The target was dynein light chain, a small eukaryotic protein known as a subunit of the dynein motor. The site lay across a helix, a neighbouring β-strand and the loop after it. The binder was a nanobody, numbered here sequentially along its chain rather than by an antibody scheme.

Target sequence: MSEELQQESVDITSAALEKFTIEKDIAAQIKKEFDRRHGPTWHVVVGKNFGSYVTHETKHFIYFYVGSLAILIWKS

Starting nanobody: QVQLVESGGGLVQAGGTLKLSCAASGSSIIFKYAAWYRQAPGKQRELVASIYGSGSTKYADSVKGRFTISKDNAENTLYLRMNSLKPEDTAVYYCKALIEEYDPSYLYWGQGTQVTVSS

Predicted structure:
Amino acid sequence: MSEELQQESVDITSAALEKFTIEKDIAAQIKKEFDRRHGPTWHVVVGKNFGSYVTHETKHFIYFYVGSLAILIWKS
Amino acid sequence: QVQLVESGGGLVQAGGTLKLSCAASGSSIIFKYAAWYRQAPGKQRELVASIYGSGSTKYADSVKGRFTISKDNAENTLYLRMNSLKPEDTAVYYCKALIEEYDPSYLYWGQGTQVTVSS
């Protein structure tokens, strides 16, 4: 993921975690902000135990943890 | 678990200099992304300076030319040198880092250090 998108992933996720506790609400907030800033279509999964198999645009994918919470963000 | 601990804050007169440190606990860590943020009372948190795994840096316009972010990989420490401080720079400063241990990456942040600039 590009340097700008890495920075935004950290900032947007941090802000969403300050506002919401329910995983689907966190994911929705992150997606809305990415779509607003960069255009559709972004996808977000937030959870603790999941597998994933996705197709994404080159350099438009990030996967990281905040504590035990996994954050997956991509564009396709 | 990695811990980030900020230090170096305090009270300083306008025009002064401070150097903040953010020490990461642990061994064999790789900073994929690290940054300093600040939050003044009643205001939103803002990004101050970023450093990427490549060593590239980016600064907020309000601090460009006055602040310098750097890292010391041997010491697992992130720094912010702040010159020509203004009262508007008064805030709690804290670091955040996206750290890759051995796949996946983890986001950590510290508790912050207070910087107060008197006029």

All structures and binding effects described here were computed, not measured. The starting nanobody could not be placed on the target with confidence.

## Trial 1: L107F

The first swap enlarged the binder's Leu107, in CDR3, which had no reliable contacts yet. Per the model, binding moved downward. The variant also lacked a dependable pose, leaving no structural explanation.

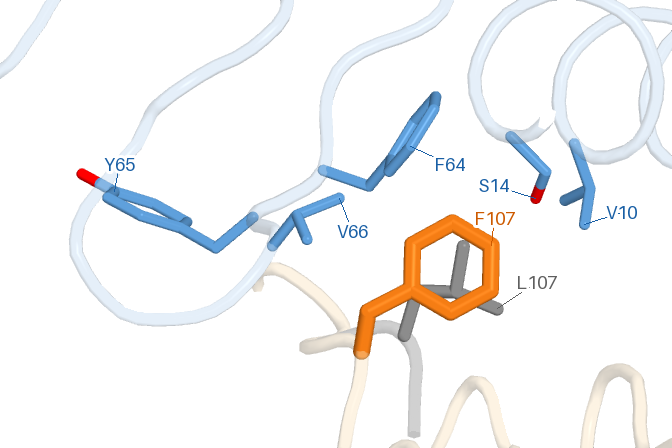
L107F near target Val10, Phe64 and Val66, with the old side chain gray, the new one orange and target residues blue. Throughout, dashed lines are the polar contacts of just the one model drawn; the text counts only contacts that most of the models share.

## Trial 2: K58T

The binder's Lys58, in CDR2 and likewise without defined contacts, became threonine. The predicted verdict was reduced binding. The placement remained uncertain and gave no clue why, and the starting sequence stayed.

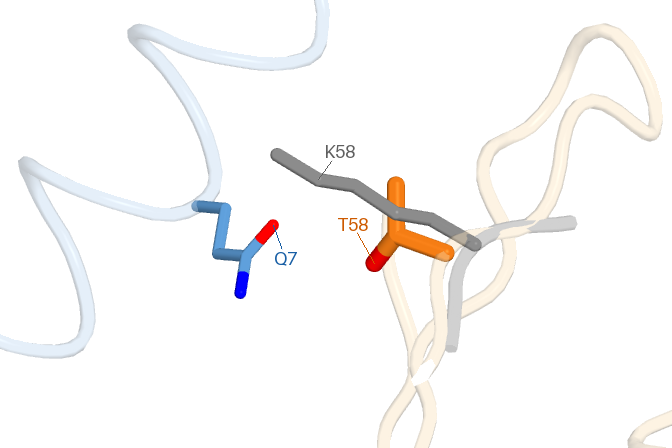
K58T with target Gln7.

## Trial 3: S105I

The binder's Ser105, in CDR3, had no established partner either. S105I left the nanobody a far stronger predicted binder and became the best design so far. A credible pose emerged, with Ile105 against target Phe64 and its backbone hydrogen-bonded to that of target Tyr65. Isoleucine is hydrophobic and favours an extended backbone, so it probably helped CDR3 pair with the target's strand.

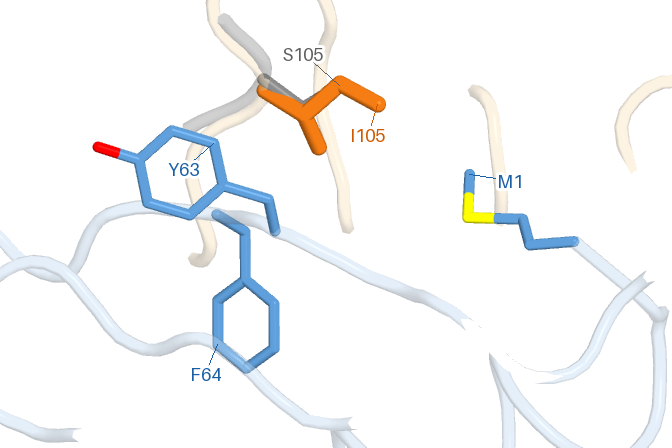
S105I with target Met1, Tyr63 and Phe64.

## Trial 4: L98F

The binder's Leu98, in CDR3, rested against target Gln6, Val10 and Phe64. With L98F introduced, predicted affinity fell sharply. The pose became unreliable, suggesting that the space between helix and strand could not take a rigid ring.

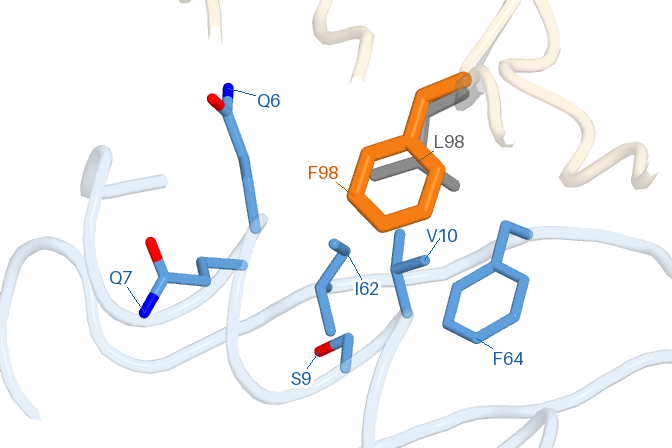
L98F laid onto the earlier pose, with target Gln6, Val10 and Phe64.

## Trial 5: Y33D

The binder's Tyr33, in CDR1, lay on target Gln6, Gln7 and Val10. Swapping in Y33D gave a much weaker binder in the model. No trustworthy pose survived. Aspartate probably covered too little of the helix and brought charge to an already acidic surface.

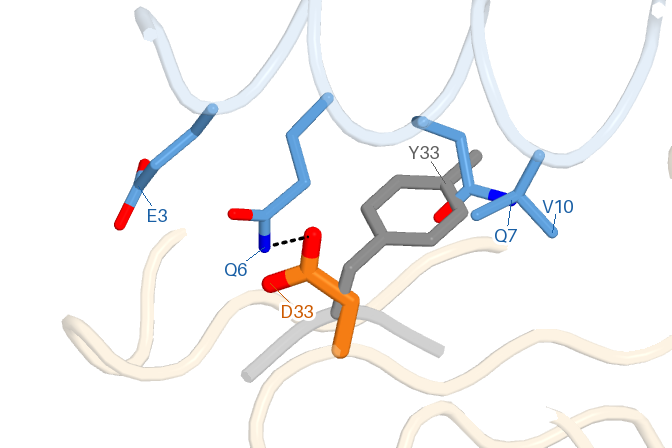
Y33D with target Glu3, Gln6, Gln7 and Val10.

## Trial 6: S56D

The binder's Ser56, in CDR2, hydrogen-bonded to target Glu3. When it came to S56D, predicted binding stayed about where it was, and serine was retained. The aspartate sat near the like-charged Glu3, perhaps tolerated because solvent screened the repulsion.

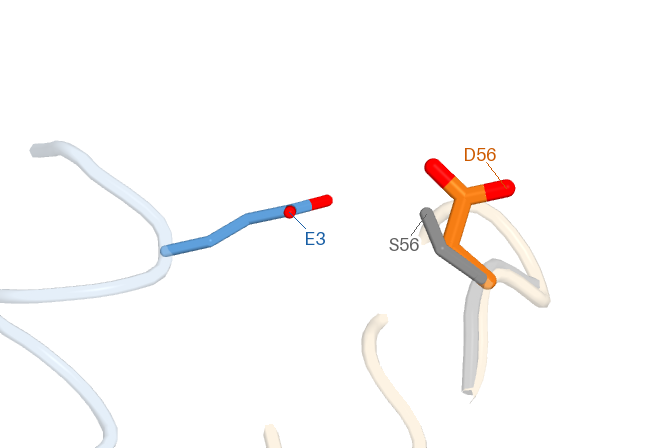
S56D with target Glu3.

## Trial 7: I105H

Histidine next replaced the binder's Ile105, which touched target Phe64 and paired with the Tyr65 backbone. Per the model, binding moved steeply downward. As with serine here, the pose was uncertain. Either residue can make backbone hydrogen bonds, so isoleucine's shape and hydrophobicity were probably what counted.

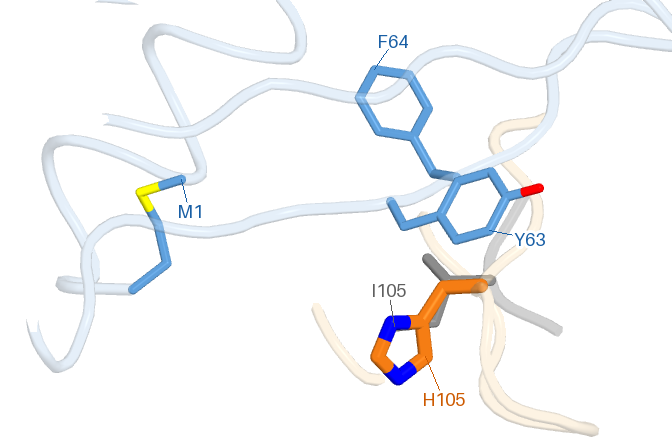
I105H with target Met1, Tyr63 and Phe64.

## Trial 8: L107W

In the best design so far, the binder's Leu107 nestled among target Val10, Thr13, Phe64 and Val66, with a backbone hydrogen bond to Tyr65. The computed verdict on L107W was greatly reduced binding. The model could no longer place the nanobody reliably. The pocket was probably too tight for an aromatic ring, which would also fit the earlier phenylalanine result.

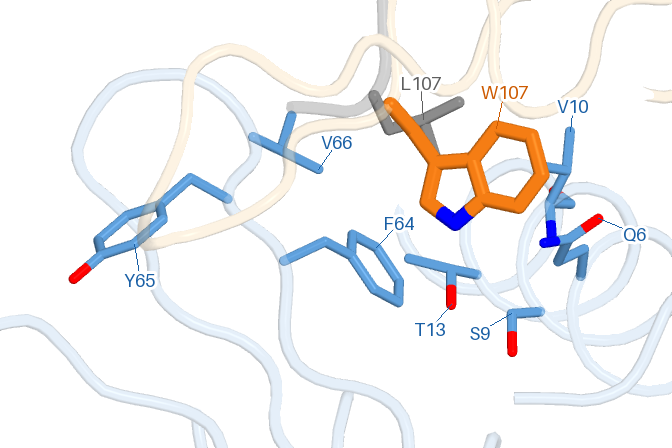
L107W laid onto the earlier pose, with target Val10, Thr13, Phe64 and Val66.

## Trial 9: Y33F

This swap removed the hydroxyl from the binder's Tyr33, which covered target Gln6, Gln7 and Val10. Y33F left an about equally good predicted binder and was not kept. Phe33 held the same contacts, suggesting that the ring did the work. Elsewhere, binder Tyr37 gained a hydrogen bond to target Gln7 and binder Tyr52 lost one, while binder Lys96 and Leu107 left target Ser14 and Thr13, respectively.

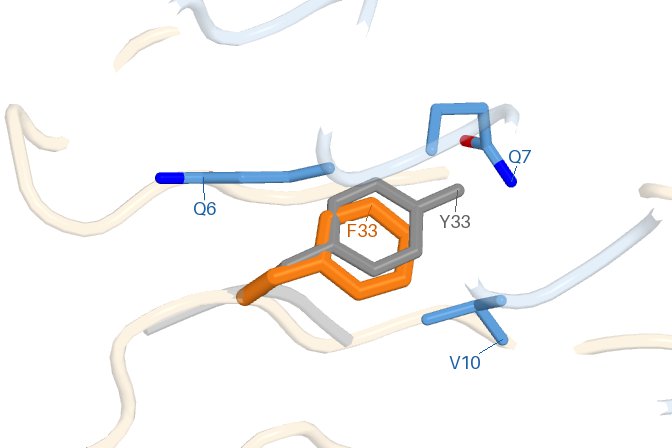
Y33F with target Gln6, Gln7 and Val10.

## Trial 10: P104R

The binder's Pro104, in CDR3, leaned on target Tyr65. With P104R introduced, predicted affinity rose, making this the best design so far. Arg104 touched the same tyrosine, so the contacts alone did not explain the gain. Arginine may have covered the ring better, or losing proline may have relaxed the backbone.

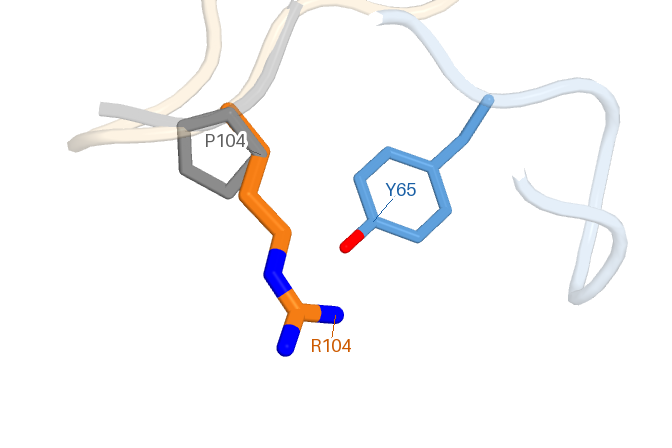
P104R with target Tyr65.

## Trial 11: Y52S

The binder's Tyr52, in CDR2, lay against target Glu3 and hydrogen-bonded to Gln7. With Y52S swapped in, modelled binding ended up much like that of the best design so far, which stood. Ser52 touched and hydrogen-bonded to Glu3, binder Ser56 lost its bond there, and binder Trp109 reached target Ser14. These gains and losses may have cancelled.

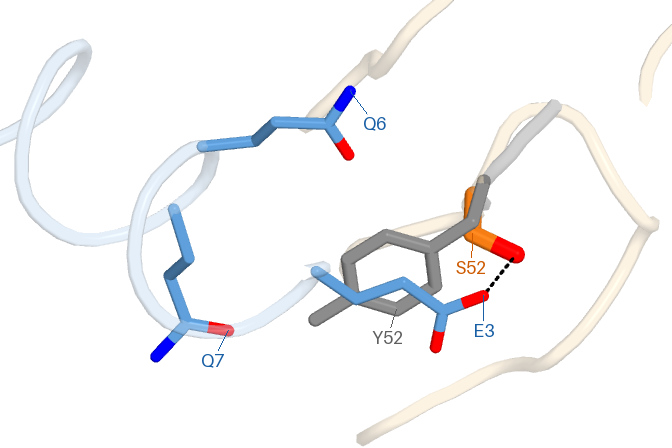
Y52S with target Glu3, Gln6 and Gln7.

## Trial 12: Y52F

The binder's Tyr52, still contacting target Glu3 and Gln7, now lost only its hydroxyl. With Y52F, predicted binding got better, and the swap was carried forward. Phe52 stayed against Glu3 without the Gln7 bond, while binder Tyr37 gained a hydrogen bond to target Asp11. Since serine had brought no gain, keeping the ring while shedding the hydroxyl may have let the helix seat better.

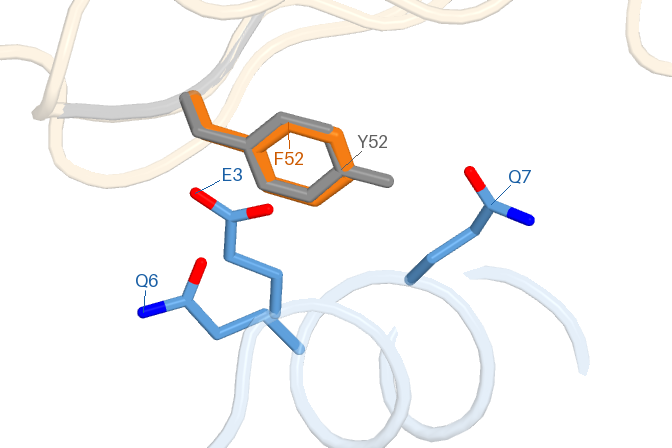
Y52F with target Glu3, Gln6 and Gln7.

## Trial 13: S50R

The binder's Ser50, in CDR2, hydrogen-bonded to target Gln7. Per the model, binding after S50R moved downward. Arg50 kept that bond and also pressed against Gln7, so lost contacts were not the explanation. Crowding, or partial burial of an unpaired charge, may have been.

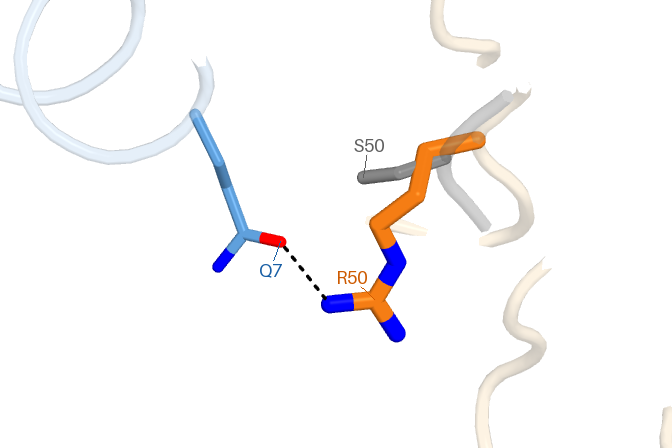
S50R with target Gln7.

## Trial 14: G53S

The binder's Gly53, in CDR2, made no lasting contact with the target. The predicted verdict on G53S was essentially unchanged binding, and glycine stayed. Serine found no partner either, which probably explained the indifference.

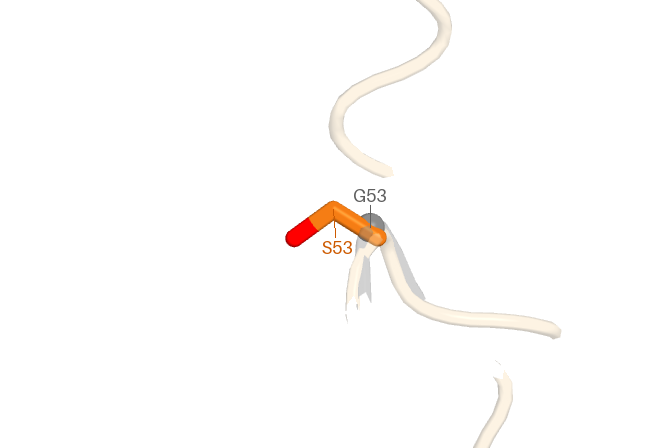
G53S, with no target residue close enough to draw.

## Trial 15: L107R

Arginine replaced the binder's Leu107, which sat among target Val10, Thr13, Phe64 and Val66 and paired with the Tyr65 backbone. L107R left a far weaker predicted binder. The nanobody took a different pose, in which Arg107 touched only Val66. This largely hydrophobic pocket apparently suited a long, charged side chain no better than a bulky ring.

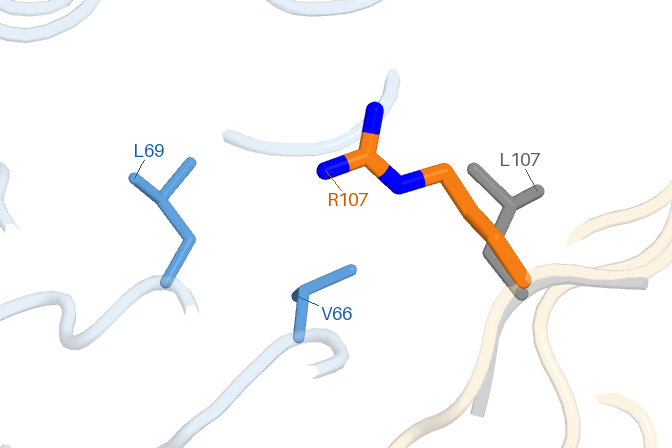
L107R with target Val66 and Leu69, the old binder laid onto the new pose.

## Trial 16: I29L

The binder's Ile29, in CDR1, had no persistent target contact. With I29L introduced, predicted affinity held roughly steady, and the swap was not adopted. Leucine also stayed clear of the target, so the conservative change probably had little to disturb.

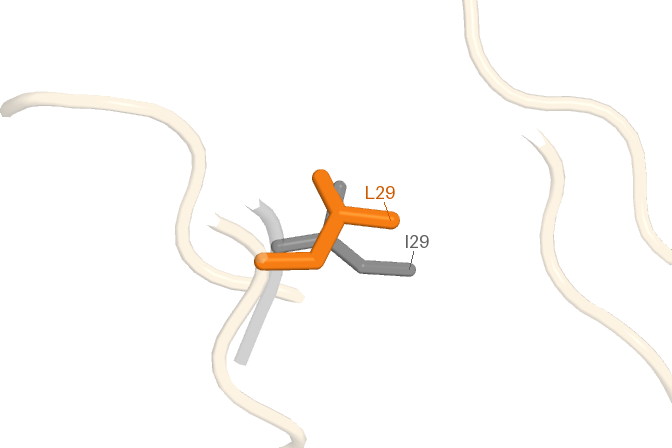
I29L, with no target residue near enough to show.

## Trial 17: S56G

This swap removed the side chain of the binder's Ser56, the hydrogen-bond partner of target Glu3. The variant ended up with about the same predicted binding, so serine remained. Gly56 made no regular contact. Together with the aspartate result, this suggested that the bond contributed little.

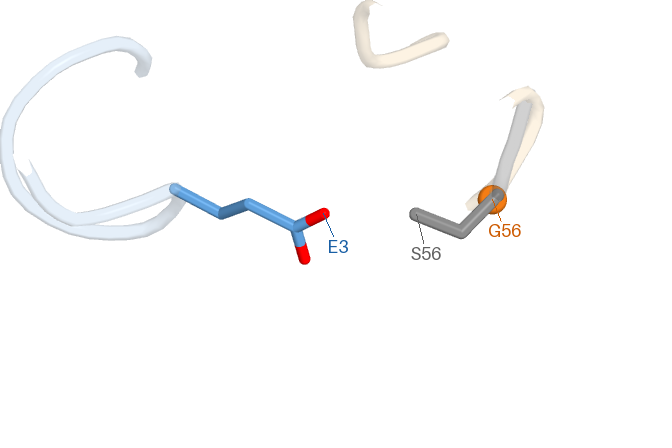
S56G with target Glu3.

## What the target wanted

The best design overall carried Y52F/P104R/S105I, with a confidently modelled interface and far better predicted binding than the start.

Final nanobody: QVQLVESGGGLVQAGGTLKLSCAASGSSIIFKYAAWYRQAPGKQRELVASIFGSGSTKYADSVKGRFTISKDNAENTLYLRMNSLKPEDTAVYYCKALIEEYDRIYLYWGQGTQVTVSS

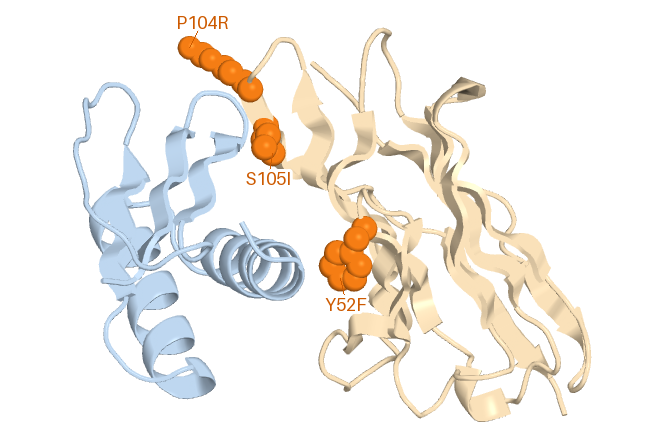
The final complex, with the target pale blue, the binder pale orange and side chains differing from the start as orange spheres.

Above all, the predictions favoured aliphatic side chains in CDR3. Binder Leu98, Ile105 and Leu107 gathered around target Phe64, with both leucines reaching Val10 and the backbones at 105 and 107 pairing with target Tyr65. That tyrosine also met binder Tyr106 and Arg104, the latter preferred over proline.

Along the helix, the model favoured an aromatic ring at binder position 33, phenylalanine at 52 and serine over arginine at 50. The framework contributed too, though it was never varied: binder Tyr37 hydrogen-bonded to target Asp11, binder Arg45 formed a salt bridge with target Glu18, and binder Trp109 covered target Ser14, Leu17 and Val66. Binder positions 29, 53 and 56 tolerated the swaps tried.

The predictions argued against aromatic bulk at binder positions 98 and 107, serine or histidine at 105, and charge in the form of Asp33, Arg50 or Arg107. They rewarded a close hydrophobic fit between helix and strand more than hydrogen bonds at the rim.